Mutating a nanobody against a bacterial acylphosphatase

The target is an acylphosphatase from Pseudomonadota: MSRVTLHLVIHGRVQGVFFRESMRQQAVQLNIHGWTQNRDDGTVEAVIQGSAESVSKLLEWAQHGPPLAKVTRIDQDAASGDWLTFEIRPSSA

The starting binder is a nanobody (VHH) of 122 residues: QVQLQESGGGLVQPGGSLRLSCAASGYDFEVYPMNWVRQAPGEGREWVSGITASGSRTYYADSVKGRFTIARDNVKNTLYLLMDSLKSDDTAVYYCARSKTTLFRLGALGYWGQGTQVTVSS

The two are predicted to dock like this:
């Protein structure tokens, strides 16, 4: 099985609630690589790459996020690329 | 590249059962939620049922709850709809559809199959 790569846009009350760092912690535990960042429109954007099993577990976590988050919708689509770590990127402007 | 192919439709008497299948290819089936939608003659499309990527949660329209069961096999990349206690108003073309989002409703669906006809008549 090849690795799965997804692009995510996470909607809701998701900024300022420790979402990106919580996602990084989950990704490290699941051996998922990629990145996450806040967008100017109030969403959290991410690319997640790993085994299908790990990606699914991260997606299940992301539907709820950390305790202060209120996730309303996650948009997902296929993506490509290769990542060796999981980073928190600077906010896109 | 996303391909969804439904099968298993046919003619059945009221009270009967059918099992629909949807073979998926061209994408990583196991990381997307999946859905069944139907369209009766002369009607708009109606969302029927949905299932999470892992299969851990299932959802049903009120019109089919208790009679239909959605399932998936992530090894075989196949979605199923088990239809029991069929009624004449279940007559429709049934489509499988891949979700674009984590919501389970018509507006959240992106890719559709060709459909399989189910006809319930006495």

The site spans one face of a target helix, from Ala52 to Gln63, and the neighbouring strands, which carry Val4, Leu6 and the stretch from Thr72 to Ala78. At the start, the binder's CDR1 loop sets Asp28, Glu30, Val31 and Tyr32 against the region around target Val4, Leu6, Ala52 and Gln76. Its CDR3 loop follows a strand, with binder Lys100 and Thr102 making backbone-to-backbone hydrogen bonds to target Gln76 and Ile74. Numbering is sequential along each chain and follows no antibody scheme.

All structures and outcomes here are computed predictions about the interface, not measurements. Each round makes a mutation in the best design so far, called the reference.

In round 1, E30Q leaves predicted binding about the same. Binder Glu30, in CDR1, rests against Ala52 on the target helix, and glutamine does likewise. The two side chains are similar in shape, so the negative charge seems to contribute little. The starting design remains the reference.

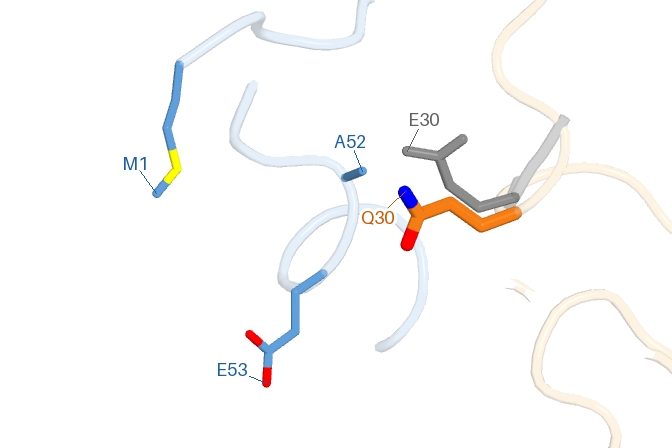
E30Q is shown with the old side chain in gray, the new one in orange, and target Met1, Ala52 and Glu53 in blue. These views use one predicted model apiece and draw its polar contacts as dashes; a bond that most other predictions lack is treated as absent in the text.

Round 2 tries T101V, which is predicted to bind far more weakly. Binder Thr101, in CDR3, lies against target Arg73, but with valine the nanobody cannot be placed reliably. Valine keeps threonine's shape while trading its hydroxyl for a methyl group, which suggests that the hydroxyl matters beside this polar stretch of strand.

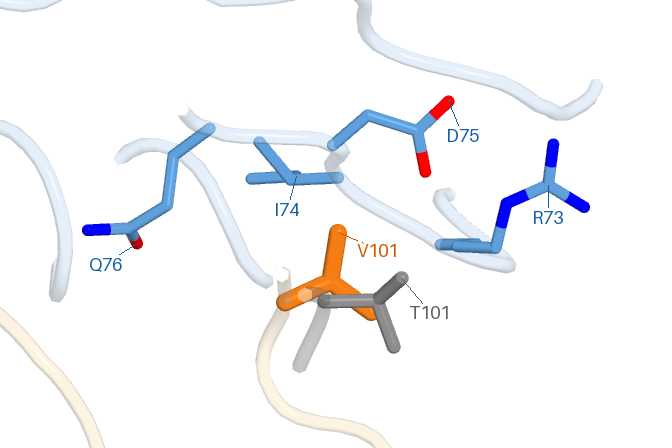
T101V is laid onto the reference pose beside target Arg73, Ile74, Asp75 and Gln76.

With T102M in round 3, predicted binding is much weaker. Binder Thr102 touches target Gln63 and Ile74 and hydrogen-bonds to the Ile74 backbone through both its main chain and its side chain. The methionine variant has no dependable binding position. A longer side chain without a hydroxyl would forfeit one of those bonds and might crowd the other.

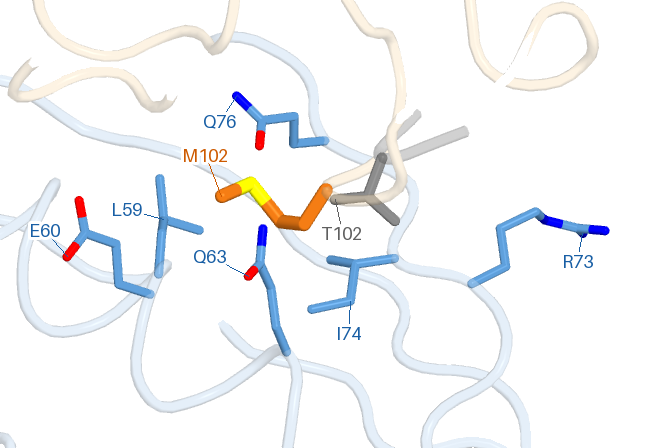
T102M is shown with nearby target residues, including Gln63, Arg73 and Ile74.

Round 4 makes A53L, and the design is predicted to bind more tightly. Binder Ala53, in CDR2, has no consistent contact with the target, whereas leucine reaches Ser56 and Leu59 on the helix. The larger nonpolar side chain probably covers hydrophobic surface that alanine is too short to reach. A53L is carried forward in the new reference.

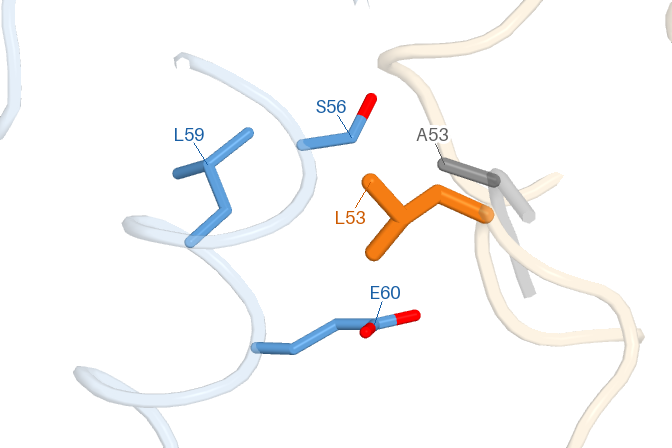
A53L is shown beside target Ser56, Leu59 and Glu60.

In round 5, L53N is predicted to bind far more weakly. Where binder Leu53 sits against target Ser56 and Leu59, asparagine yields no trustworthy arrangement of the complex. It is close to leucine in size, so the likely problem is its polar amide, a poor partner for the target's leucine.

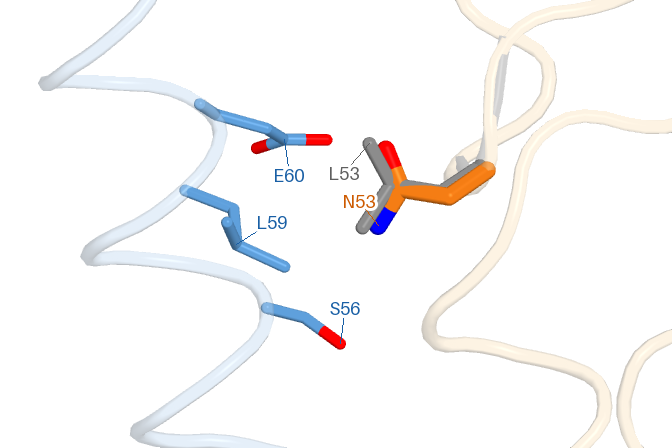
L53N is overlaid on the reference pose near target Ser56, Leu59 and Glu60.

Round 6 introduces V31S, and predicted binding weakens sharply. In the reference, binder Val31 nestles against target Leu6 while its backbone hydrogen-bonds to target Gln76. With serine, the binder's placement becomes uncertain. Serine could in principle make the same backbone bond, so the loss of nonpolar packing is the more plausible cause.

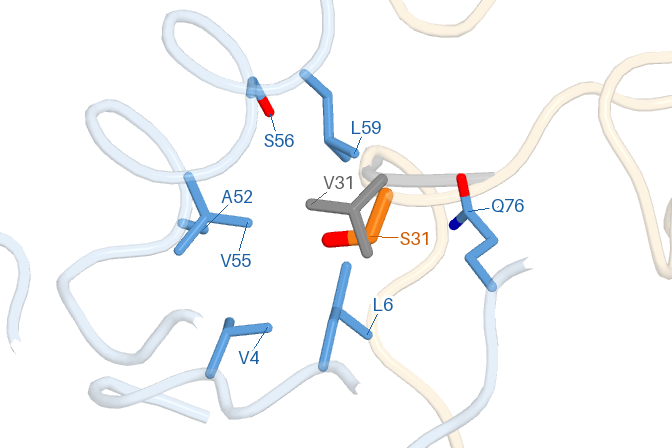
V31S is laid onto the reference pose among target residues including Val4, Leu6, Val55 and Gln76.

The E30Y variant of round 7 is predicted to bind more weakly. Tyrosine lies against target Ala52 just as binder Glu30 does, and its ring gains no additional partner. The contacts do not explain the loss, and the reference keeps glutamate.

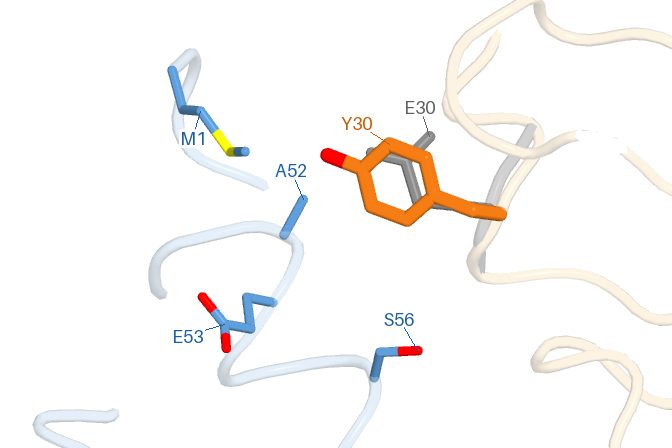
E30Y is shown near target Met1, Ala52, Glu53 and Ser56.

Round 8 tests L53K, which is predicted to bind much more weakly. The fit of binder Leu53 against target Ser56 and Leu59 gives way to a complex with no reliable geometry. Lysine has a long hydrocarbon stem, but it ends in a charge that would probably be costly to bury against this patch.

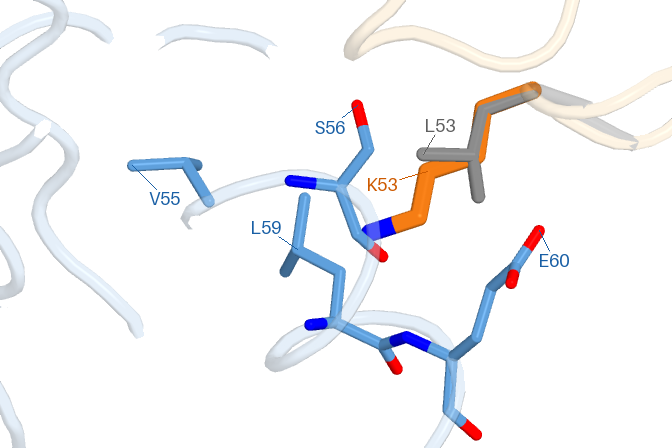
L53K is overlaid on the reference pose beside target Val55, Ser56, Leu59 and Glu60.

In round 9, E30R is predicted to bind more tightly. Binder Glu30 rests on target Ala52, while arginine only grazes Ala52 and Ser56, so direct contacts do not account for the gain. A positive charge may suit the neighbourhood of target Glu53, although no salt bridge appears. E30R joins A53L in the reference.

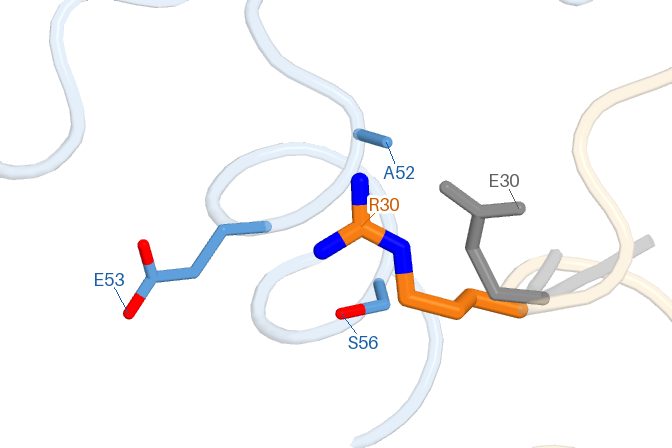
E30R is shown with target Ala52, Glu53 and Ser56.

Round 10 tries T101S, and predicted binding tightens. Binder Thr101 now lies against target Arg73 and Asp75, and serine keeps both contacts. Valine, which removes the hydroxyl, fares badly, whereas serine retains it and sheds a methyl group. A small polar side chain may simply settle more easily between these charged neighbours. The reference becomes E30R/A53L/T101S.

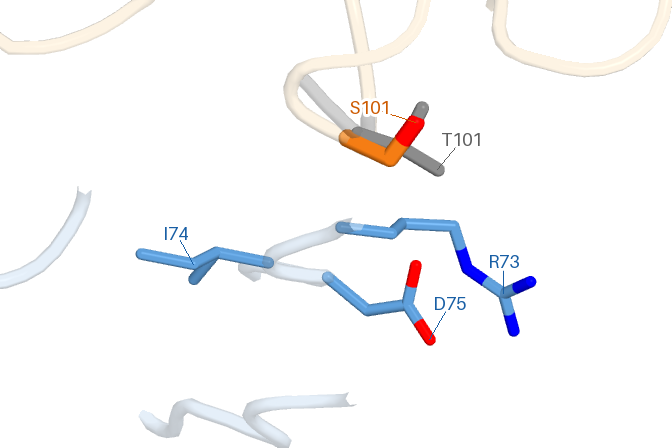
T101S is shown against target Arg73, Ile74 and Asp75.

With K100R in round 11, predicted binding is essentially unchanged. Binder Lys100 holds target Gln76 through a hydrogen bond between their backbones, and arginine preserves it. Exchanging one long, positive side chain for another apparently leaves that main-chain contact undisturbed. Lysine stays in the reference.

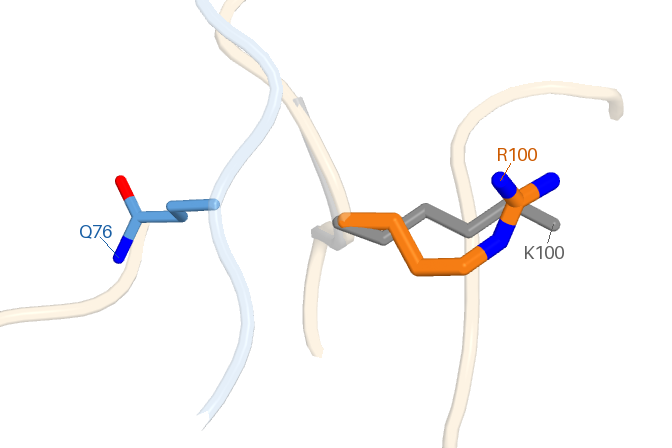
K100R is shown next to target Gln76.

Round 12 makes K100P, which is predicted to bind far more weakly. The backbone bond between binder position 100 and target Gln76 survives, so the contacts alone give no explanation. Proline restricts backbone angles and lacks an amide hydrogen, and it may strain the CDR3 conformation that follows the target strand.

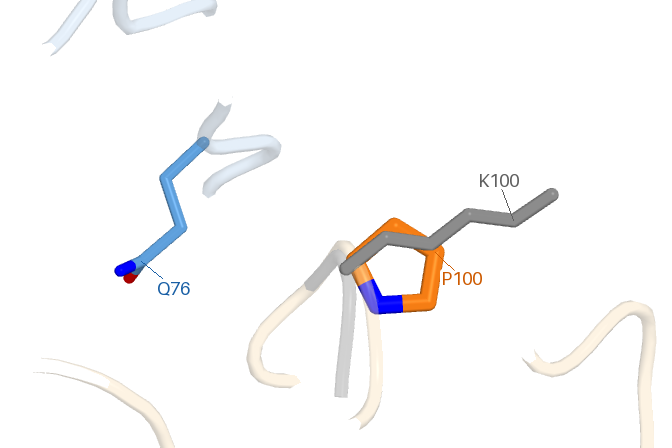
K100P is shown next to target Gln76.

In round 13, S101D is predicted to bind more weakly. Like binder Ser101, aspartate touches target Arg73 and Asp75, and it adds a salt bridge to Arg73. However, it also puts a negative charge close to Asp75, while binder Arg105 ends up near the positive Arg73. These repulsions plausibly outweigh the bridge: a new charge has to suit all its neighbours.

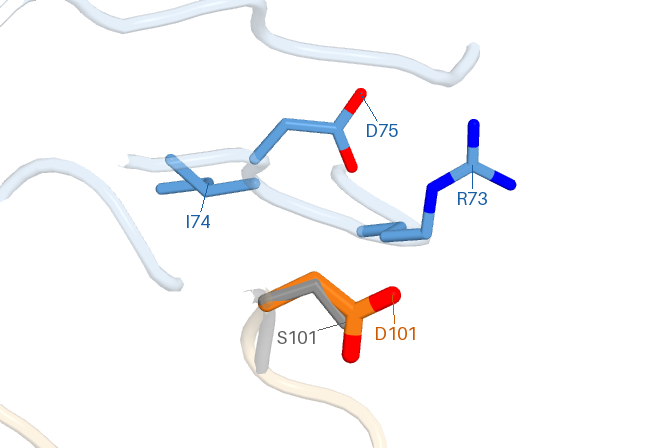
S101D is shown with target Arg73, Ile74 and Asp75.

Round 14 brings L53S, and the design is predicted to bind much more weakly. Unlike leucine, serine merely brushes target Ser56 and misses Leu59. Elsewhere, binder Val31 loses its contact with target Ser56, and binder Arg30 settles onto target Ala52. Together with asparagine and lysine, serine points to a need for nonpolar bulk at binder position 53.

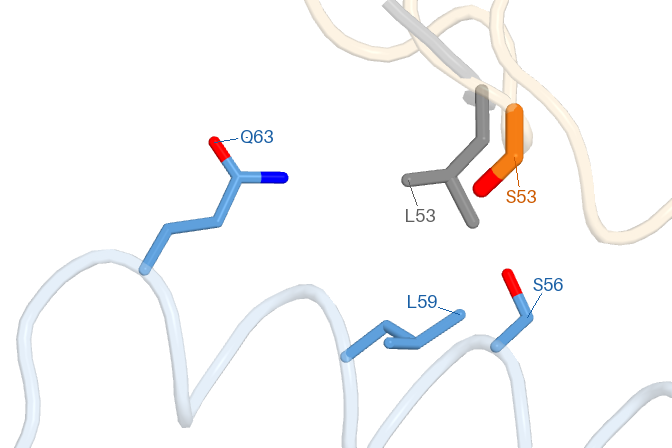
L53S is shown near target Ser56, Leu59 and Gln63.

For V31E in round 15, predicted binding is far weaker. In the current reference, binder Val31 fits among target Leu6, Val55 and Ser56 and keeps its backbone bond to Gln76. The glutamate variant cannot be positioned with confidence. As with serine, this largely hydrophobic pocket seems to reject a polar replacement, here also longer and charged.

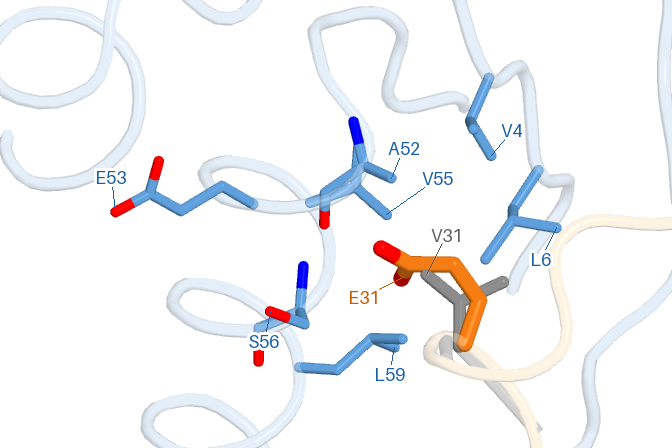
V31E is laid onto the reference pose among target residues including Leu6, Val55 and Ser56.

Round 16 tests S101F, which is predicted to bind far more weakly. Binder Ser101 sits against target Arg73 and Asp75, but no credible placement emerges with phenylalanine. A large nonpolar ring is probably a poor match in both size and chemistry, consistent with serine doing best among the residues tried here.

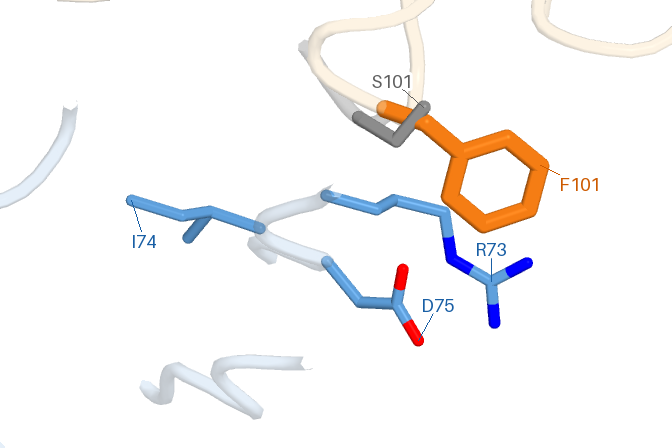
S101F is shown beside target Arg73, Ile74 and Asp75.

In round 17, R30H is predicted to bind more weakly. Histidine presses against target Ala52, which binder Arg30 only skims, and binder Leu53 gains a contact with target Glu60. More contact therefore need not mean a better design. Histidine is mostly neutral, so losing the positive charge may be responsible, though the contacts do not establish this.

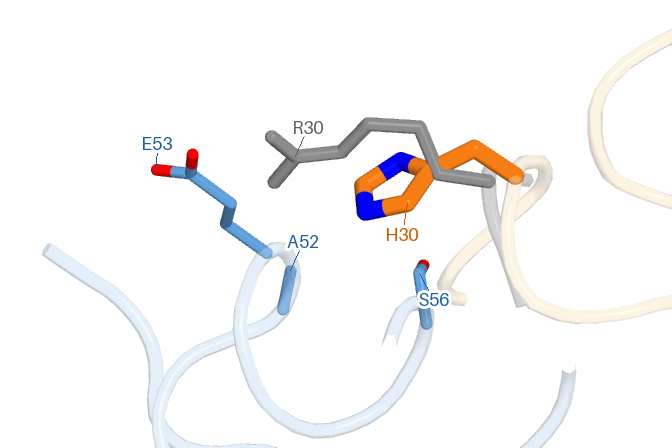
R30H is shown with target Ala52, Glu53 and Ser56.

Round 18 introduces L103W, and predicted binding weakens. Binder Leu103, in CDR3, leans on target Arg73. Tryptophan keeps that contact and adds a hydrogen bond to the backbone of target Thr72. The loss is not evident from these contacts, although accommodating the bulky ring may cost more than the bond returns.

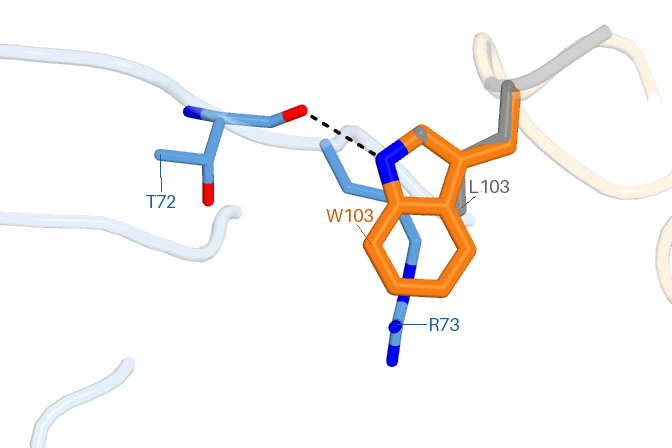
L103W is shown beside target Thr72 and Arg73.

The R98K variant of round 19 is predicted to bind more weakly. Binder Arg98, at the base of CDR3, makes glancing contact with target Asp77, while lysine has no lasting contact. Binder Val31 also shifts, gaining target Val4 and losing Ser56. Since the charge is conserved, arginine's reach or its support of the loops may be what matters.

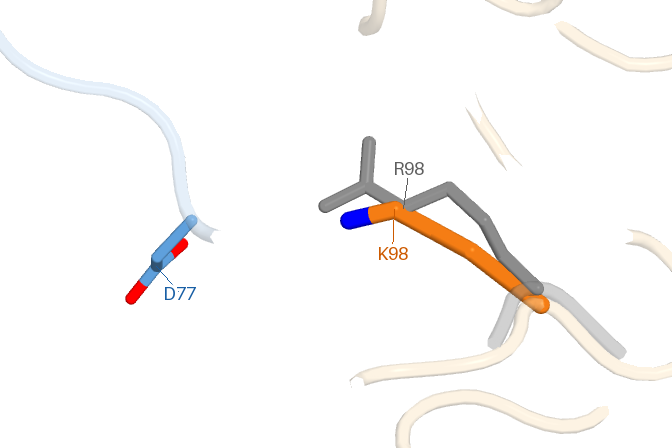
R98K is shown near target Asp77.

The best design overall is E30R/A53L/T101S, which is predicted to bind far more tightly than the start and has a confidently modelled interface. Its sequence is: QVQLQESGGGLVQPGGSLRLSCAASGYDFRVYPMNWVRQAPGEGREWVSGITLSGSRTYYADSVKGRFTIARDNVKNTLYLLMDSLKSDDTAVYYCARSKSTLFRLGALGYWGQGTQVTVSS

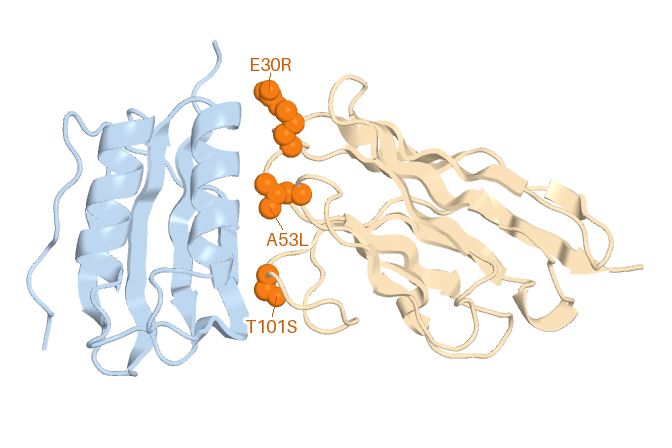
The whole final complex is shown with the target in pale blue, the binder in pale orange, and the side chains changed by E30R/A53L/T101S as orange spheres.

Against this target, the predictions favor nonpolar packing around the helix combined with backbone pairing along the strand. Binder Val31 fits against target Leu6, Val55 and Ser56, and binder Leu53 covers target Ser56 and Leu59. Both positions favor aliphatic side chains, and every polar or charged replacement tried brings a large predicted loss. Around them, binder Asp28 and Tyr32 touch target Val4 and Gln76 respectively, and binder Ser54 hydrogen-bonds to target Glu60, though no mutation tests these three.

Along the strand, binder positions 100 and 102 pair with the backbone of target Gln76 and Ile74. The predictions favor lysine or arginine over proline at 100, threonine with its bonding hydroxyl over methionine at 102, and a small, uncharged serine at 101, facing target Arg73 and Asp75. They also prefer leucine to tryptophan at binder position 103, and arginine at positions 30 and 98 despite its light contacts. The changes to avoid are polar groups on the hydrophobic patch, nonpolar or bulky side chains at binder position 101, and a new salt bridge or hydrogen bond that brings like charges or extra bulk with it.